The target is a winged helix-turn-helix transcriptional regulator from Pseudomonadota, possibly a single domain of it: MHKNADKATDLLKALASRNRLLILCHLLDGEKTVGELAGLLELRHAAASQQLSLLRKDGLVTGRRDKQTIYYSLASDEAEQVLAVLHKGFCEPPKKKNRKSGNPRAKPFPCFPV

The starting design is a 77-residue minibinder: NEALRRLARAFRLVVRLFVRAVKRGMDRREVKRYFDDTVDAILDIVLERGRLSERERRAARRLGREARRQFYRLISQ

Folding the sequences together gives this model.
């Protein structure tokens, strides 16, 4: 059980980890399975699961079971508010200035500058 | 360069977030450590996935050093 100060500390620690930072940013866009997160992070399934276990222990994510699949989502209003500030700086697509052709290969909204 | 402009904006937001944590009384030594690790994590991601030229990679690293200098200056007040 965490107090508000402990939750802020846990959030700053997660931001300081490349893999947990990426997981939290991707979850701002909606629920994802461990397989989806592993693919997005280019991690093995077990490694992504380990990162999600750490985030769940700290109360930053939760899992919702639907049939045989677990969908992870953000579980902290405080984390969502902080990540939204970072998301606006990192993960919003550029407006209309970049003209890349390859539309079938266009990735969805990236969380970091590319 | 648009990617570098986005990175600079991201670092400014990170600096503001961590300075606010110090000013709200979070443990200064822990916040400093987490800030440095966050800058490193962002650079690792950008340099790995950003498809930057060597010139752009050097500029990205300079932006990280500038973010560190700004953070430490602001929390020394």

The site combines target helices spanning Ala5 to Leu22 and Val82 to Phe90 with nearby loops. At the start, binder helix 1 lies against target Leu12, Val82, Val85 and Phe90, while helix 2 runs past target Lys13, Ala16, Arg18 and Leu22. Every structure and binding outcome described here is a computational prediction, not a measurement. Each trial modifies the best design so far, called the incumbent, and all substitutions are in the binder.

The first trial, A21H, replaces a helix 1 alanine that grazes target Leu12. The interface is predicted to be neither stronger nor weaker, and the starting design stays. Histidine reaches target Ala8 and Leu12, so there appears to be room here but little to gain.

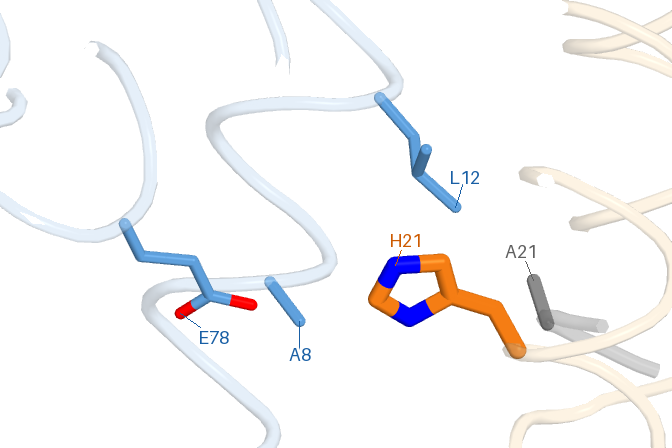
A21H near target Ala8, Leu12 and Glu78, with the old side chain gray, the new one orange and target residues blue. Here and below, any dashes link polar atoms that lie close in one sampled model; the text follows the consensus of the predictions, so the two can differ.

R6V changes a helix 1 arginine in light contact with target Gly89 and Pro94. It is predicted to make a poorer binder and is dropped. The variant cannot be placed reliably on the target; possibly this peripheral position prefers a polar side chain to a branched hydrophobic one.

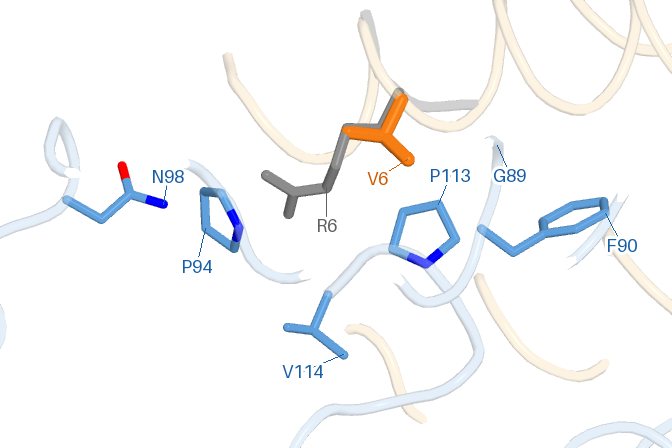
R6V, laid onto the earlier design's pose, near target Gly89, Phe90 and Pro94.

T38F replaces a helix 2 threonine that rests on target Leu15 and hydrogen-bonds to the backbone of Leu15 and Ala16. The variant is expected to bind less well and is discarded. Its placement is uncertain, but phenylalanine lacks the hydroxyl and is probably too bulky so near the target backbone.

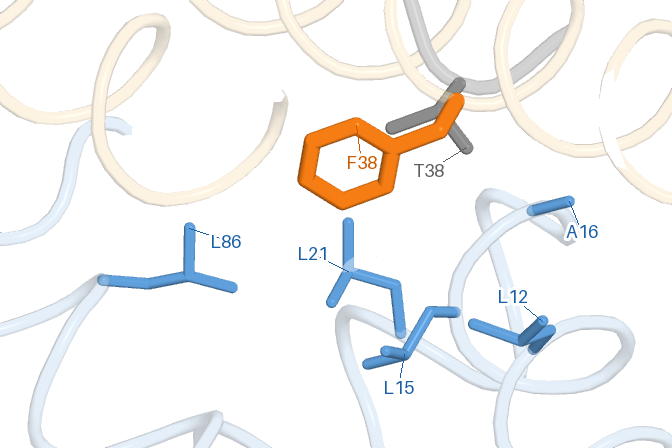
T38F with target Leu12, Leu15 and Ala16.

A21V and G50D come together, at helix 1 and loop positions that brush target Leu12 and Val114, respectively. Predicted affinity falls, and neither is kept. No dependable complex emerges, and the loss cannot be assigned to either substitution.

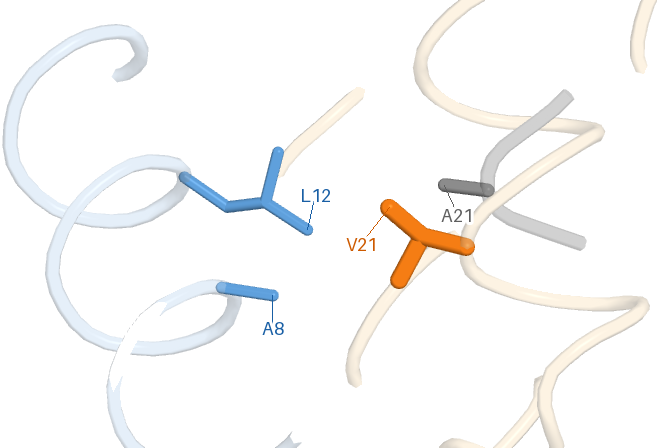
A21V with target Ala8 and Leu12.

L13I alters a helix 1 leucine lying against target Val85, and the accompanying E30S alters a helix 2 glutamate with no stable target contact. Computed binding is about equal to the incumbent's, which stays. Isoleucine touches target Val85 and Leu86, apparently preserving the hydrophobic fit, while serine makes no lasting contact.

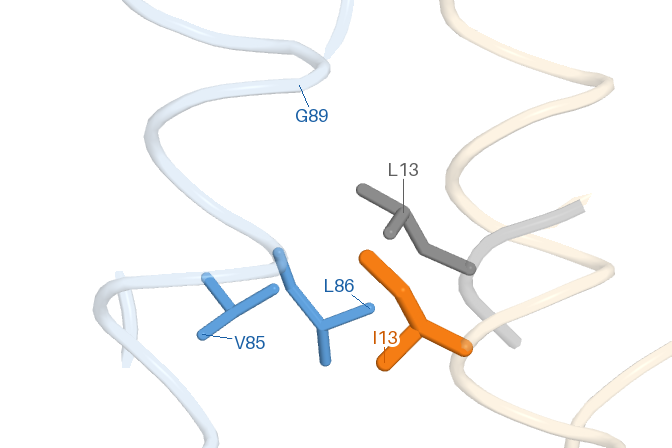
L13I with target Val85, Leu86 and Gly89.

D44P replaces a helix 2 aspartate that only skims target Arg18. A weaker interface is predicted, and the substitution is dropped. The binding mode is unresolved. Proline probably disturbs the helix, and it also removes a negative charge near the target arginine.

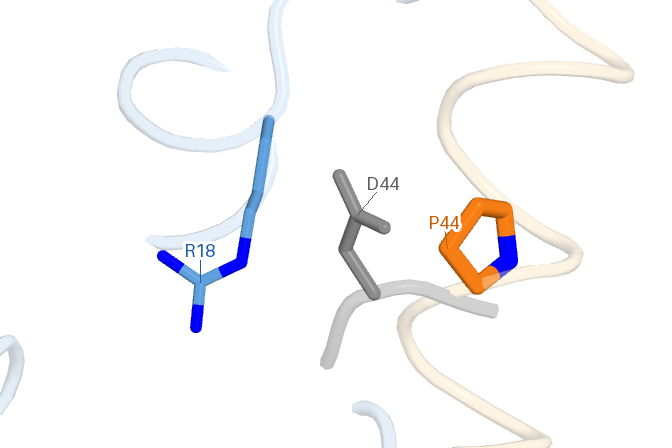
D44P beside target Arg18.

R9E reverses the charge of a helix 1 residue in marginal contact with target Gly89. It is predicted to make a better binder and becomes the incumbent. Glu9 has no stable partner in this model; elsewhere, binder Arg51 meets target Val114 and binder Thr38 loses its hydrogen bond to target Leu15. These contacts do not explain the gain, although reduced positive charge near target Lys88 might.

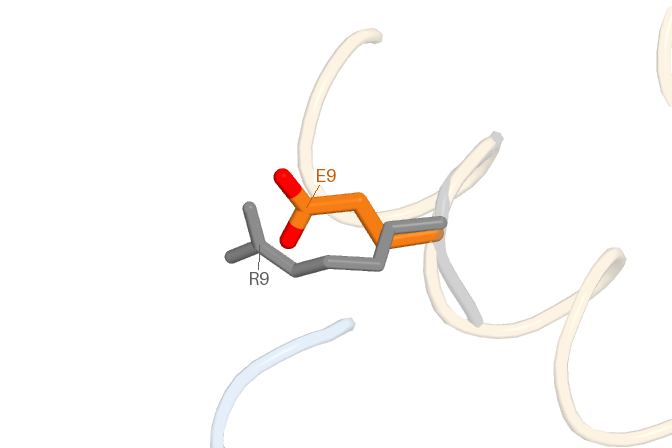
R9E, with the old binder laid onto the new pose and no target residue close enough to draw.

I45Y replaces a helix 2 isoleucine seated against target Arg18, Leu22 and Phe112. The variant is expected to bind much less well and is discarded. It has no reliable placement, perhaps because the large, rigid ring cannot fit a space suited to an aliphatic side chain.

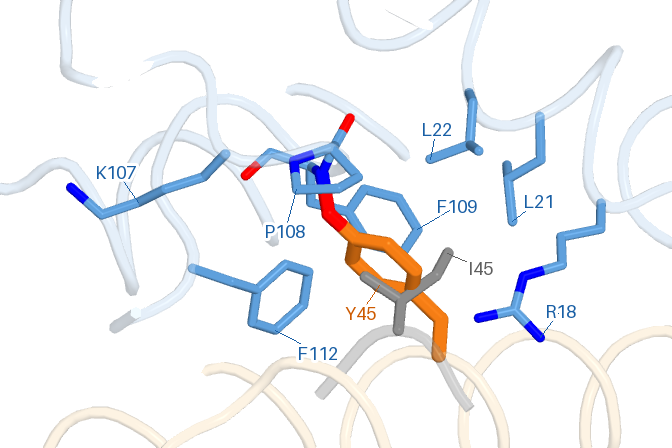
I45Y among target Arg18, Leu21, Leu22 and Phe112.

A41N changes a helix 2 alanine that lightly touches target Leu15, Ala16 and Arg18. Predicted affinity rises sharply, and the variant becomes the incumbent, retaining R9E. Asparagine hydrogen-bonds to the backbone of target Leu15 and Ala16 and lies against Arg18. Its amide probably satisfies carbonyls exposed at the end of the target helix, which a methyl group cannot do.

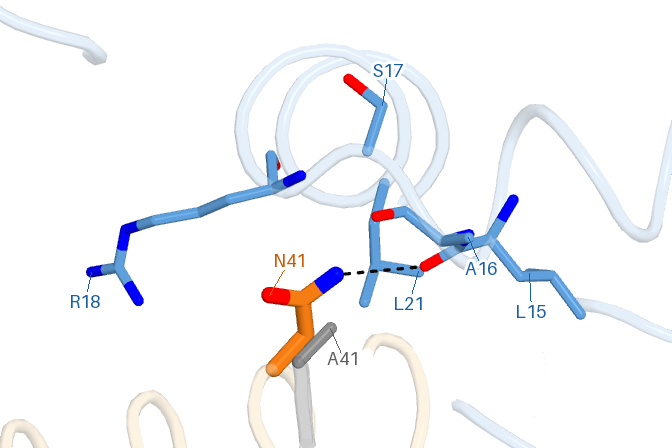
A41N with target Leu15, Ala16, Ser17 and Arg18.

R49S shortens a helix 2 arginine that now grazes target Phe109 through Phe112. Computed binding is essentially the same, and the incumbent stays. Serine touches target Phe109, while contact with target Phe90 passes from binder Ile42 and Ile45 to Ala3 and Arg51. The arginine seems to contribute little in this design.

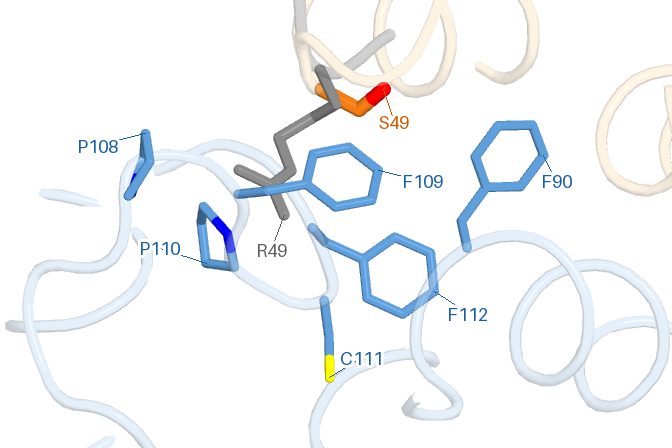
R49S near target Phe90 and Phe109 through Phe112.

M26L replaces a loop methionine resting on target Thr9. The modelled interface becomes much weaker, and the substitution is dropped. Leucine touches target Ala5, Ala8 and Thr9, but the binder shifts, and its Ile42 and Ile45 leave target Phe90. Flexible, unbranched methionine may fit here without displacing the rest of the interface.

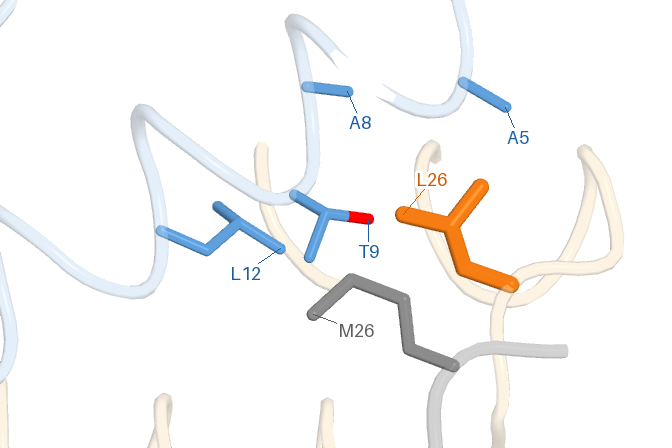
M26L with target Ala5, Ala8, Thr9 and Leu12.

I45A and E48R alter two helix 2 residues, an isoleucine contacting target Leu22 and Phe90 and a glutamate forming a salt bridge with target Arg18. The pair is predicted to make a far poorer binder and is discarded. Alanine only grazes target Phe112 and Pro113, and the new arginine, though hydrogen-bonded to the backbone of target Val114, sits near the like-charged Arg18. Lost packing and repulsion are both plausible causes and cannot be separated.

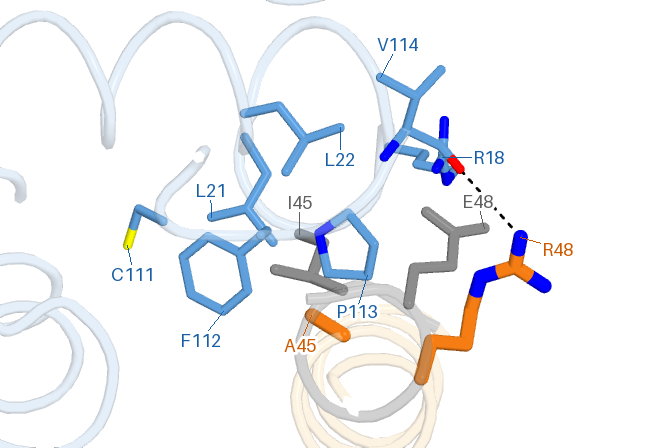
I45A and E48R with target Arg18, Leu22, Phe112 and Val114.

D44Y returns to the helix 2 aspartate at the edge of target Arg18. The variant is expected to bind far less well and is not kept. Tyrosine lies against that arginine, but binder Glu48 loses its salt bridge, and binder Ile42 and Ile45 lose target Phe90. As with proline, a nearby negative charge disappears, so the aspartate may matter more than its slight contact suggests.

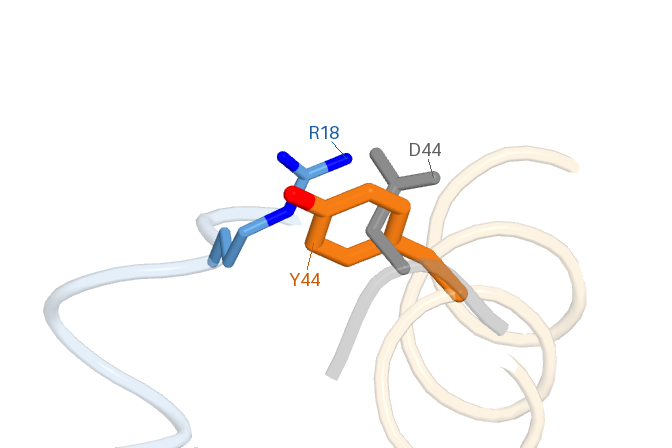
D44Y beside target Arg18.

F18L replaces a helix 1 phenylalanine that rests on target Leu12. Predicted affinity drops, and the incumbent stays. Leucine holds no lasting contact, and the binder shifts, again drawing its Ile42 and Ile45 off target Phe90. Reaching target Leu12 from here probably takes an aromatic ring.

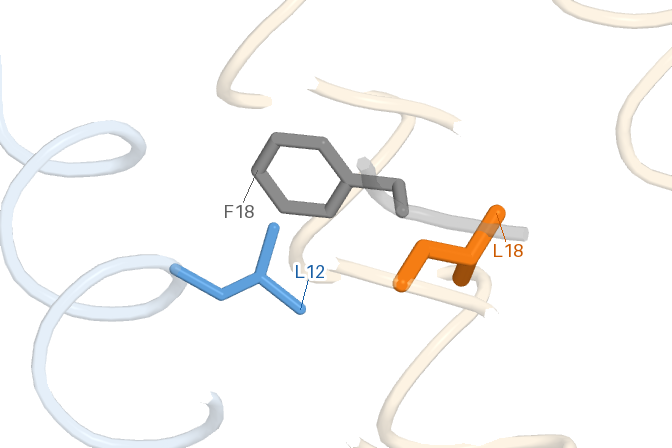
F18L beside target Leu12.

R6N and F18Y change helix 1 residues that contact target Lys88 and Leu12, respectively. Computed binding is superior, and both join R9E and A41N in the new incumbent. Asparagine keeps the contact with target Lys88 without a like charge and, unlike the earlier valine, is polar. Tyrosine keeps a ring on target Leu12 and adds a hydrogen bond to its backbone. Either or both could account for the gain.

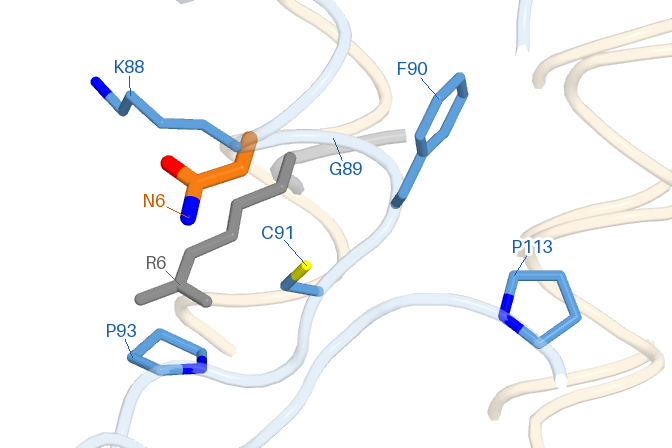
R6N near target Lys88, Gly89 and Pro93.

R51Q neutralizes a loop arginine that skims target Glu92. The predicted interface is neither stronger nor weaker, and the incumbent stays. Glutamine makes the same faint contact, suggesting that the charge matters little.

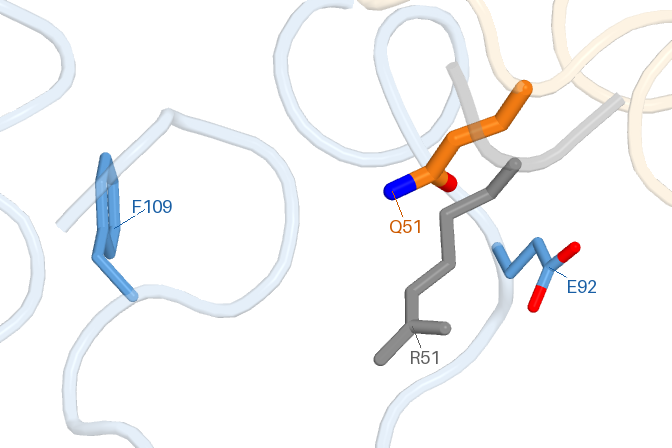
R51Q near target Glu92 and Phe109.

G50H adds a side chain at a loop position that now has no stable target contact. Predicted binding is about unchanged, and the substitution is not adopted. Histidine hydrogen-bonds to the backbone of target Phe90 and touches Phe90, Cys91 and Glu92. Why these contacts bring no benefit is unclear, though losing glycine's backbone freedom may offset them.

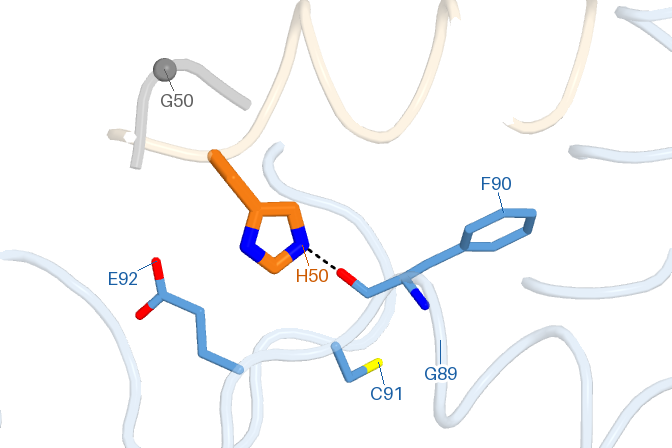
G50H with target Phe90, Cys91 and Glu92.

L17F enlarges a helix 1 leucine set between target Leu12 and Val82. The variant is expected to bind much more weakly and is discarded. The ring contacts target Leu11, Leu12 and Leu15 but not Val82, and binder Ile45 loses target Leu21. Phenylalanine is probably too large to bridge the two target helices as leucine does.

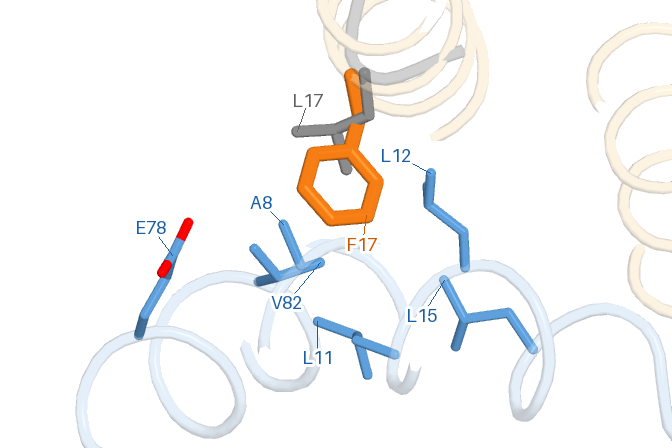
L17F among target Leu11, Leu12, Leu15 and Val82.

I45R and R49S both lie in helix 2. The isoleucine contacts target Leu21, Leu22, Phe90 and Pro113, and the arginine now hydrogen-bonds to the backbone of target Phe90 and touches Cys91 and Cys111. Predicted affinity falls steeply, and neither is kept. Arg45 retains some packing but brings positive charge near target Arg18, whose salt bridge with binder Glu48 disappears, while serine has no lasting contact. The earlier neutrality of R49S points toward I45R, but Arg49 had fewer contacts then, so both may contribute.

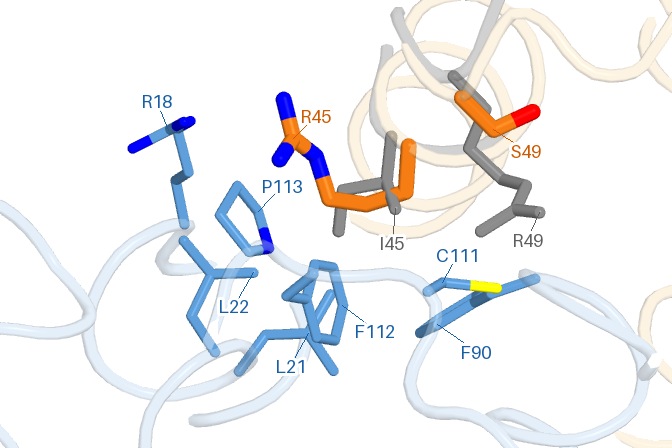
I45R and R49S with target Arg18, Leu22, Phe90 and Cys111.

The best design overall carries R6N, R9E, F18Y and A41N: NEALRNLAEAFRLVVRLYVRAVKRGMDRREVKRYFDDTVDNILDIVLERGRLSERERRAARRLGREARRQFYRLISQ

Its interface is modelled with confidence, and it is predicted to bind far better than the starting design. In this complex, binder Glu9 forms a salt bridge with target Lys88, a pairing not seen when R9E was introduced.

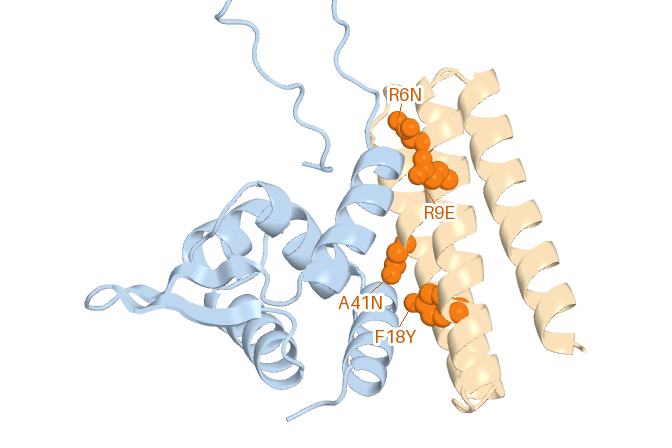
The final complex, with the target pale blue, the binder pale orange and side chains that differ from the start as orange spheres.

For this target, the predictions favor small hydrogen-bonding side chains, binder Thr38 and especially Asn41, facing the backbone at target Leu15 and Ala16. They favor closely fitted hydrophobic residues around them: binder Leu17 between target Leu12 and Val82, Ile45 against target Leu21, Leu22 and Phe90, and flexible Met26 on target Thr9. Binder position 18 suits an aromatic ring on target Leu12, with tyrosine offering an extra hydrogen bond. Near the target's basic residues, the preferred designs keep Asp44 and Glu48 by target Arg18, and carry Glu9 and polar Asn6 by target Lys88.

The predictions argue against aromatic bulk at binder positions 17, 38, 44 and 45, proline within helix 2, branched aliphatic residues at 6, 18 and 26, and probably positive charge near target Arg18. Added contacts alone, such as those of histidine at binder position 21 or 50, bring no predicted gain.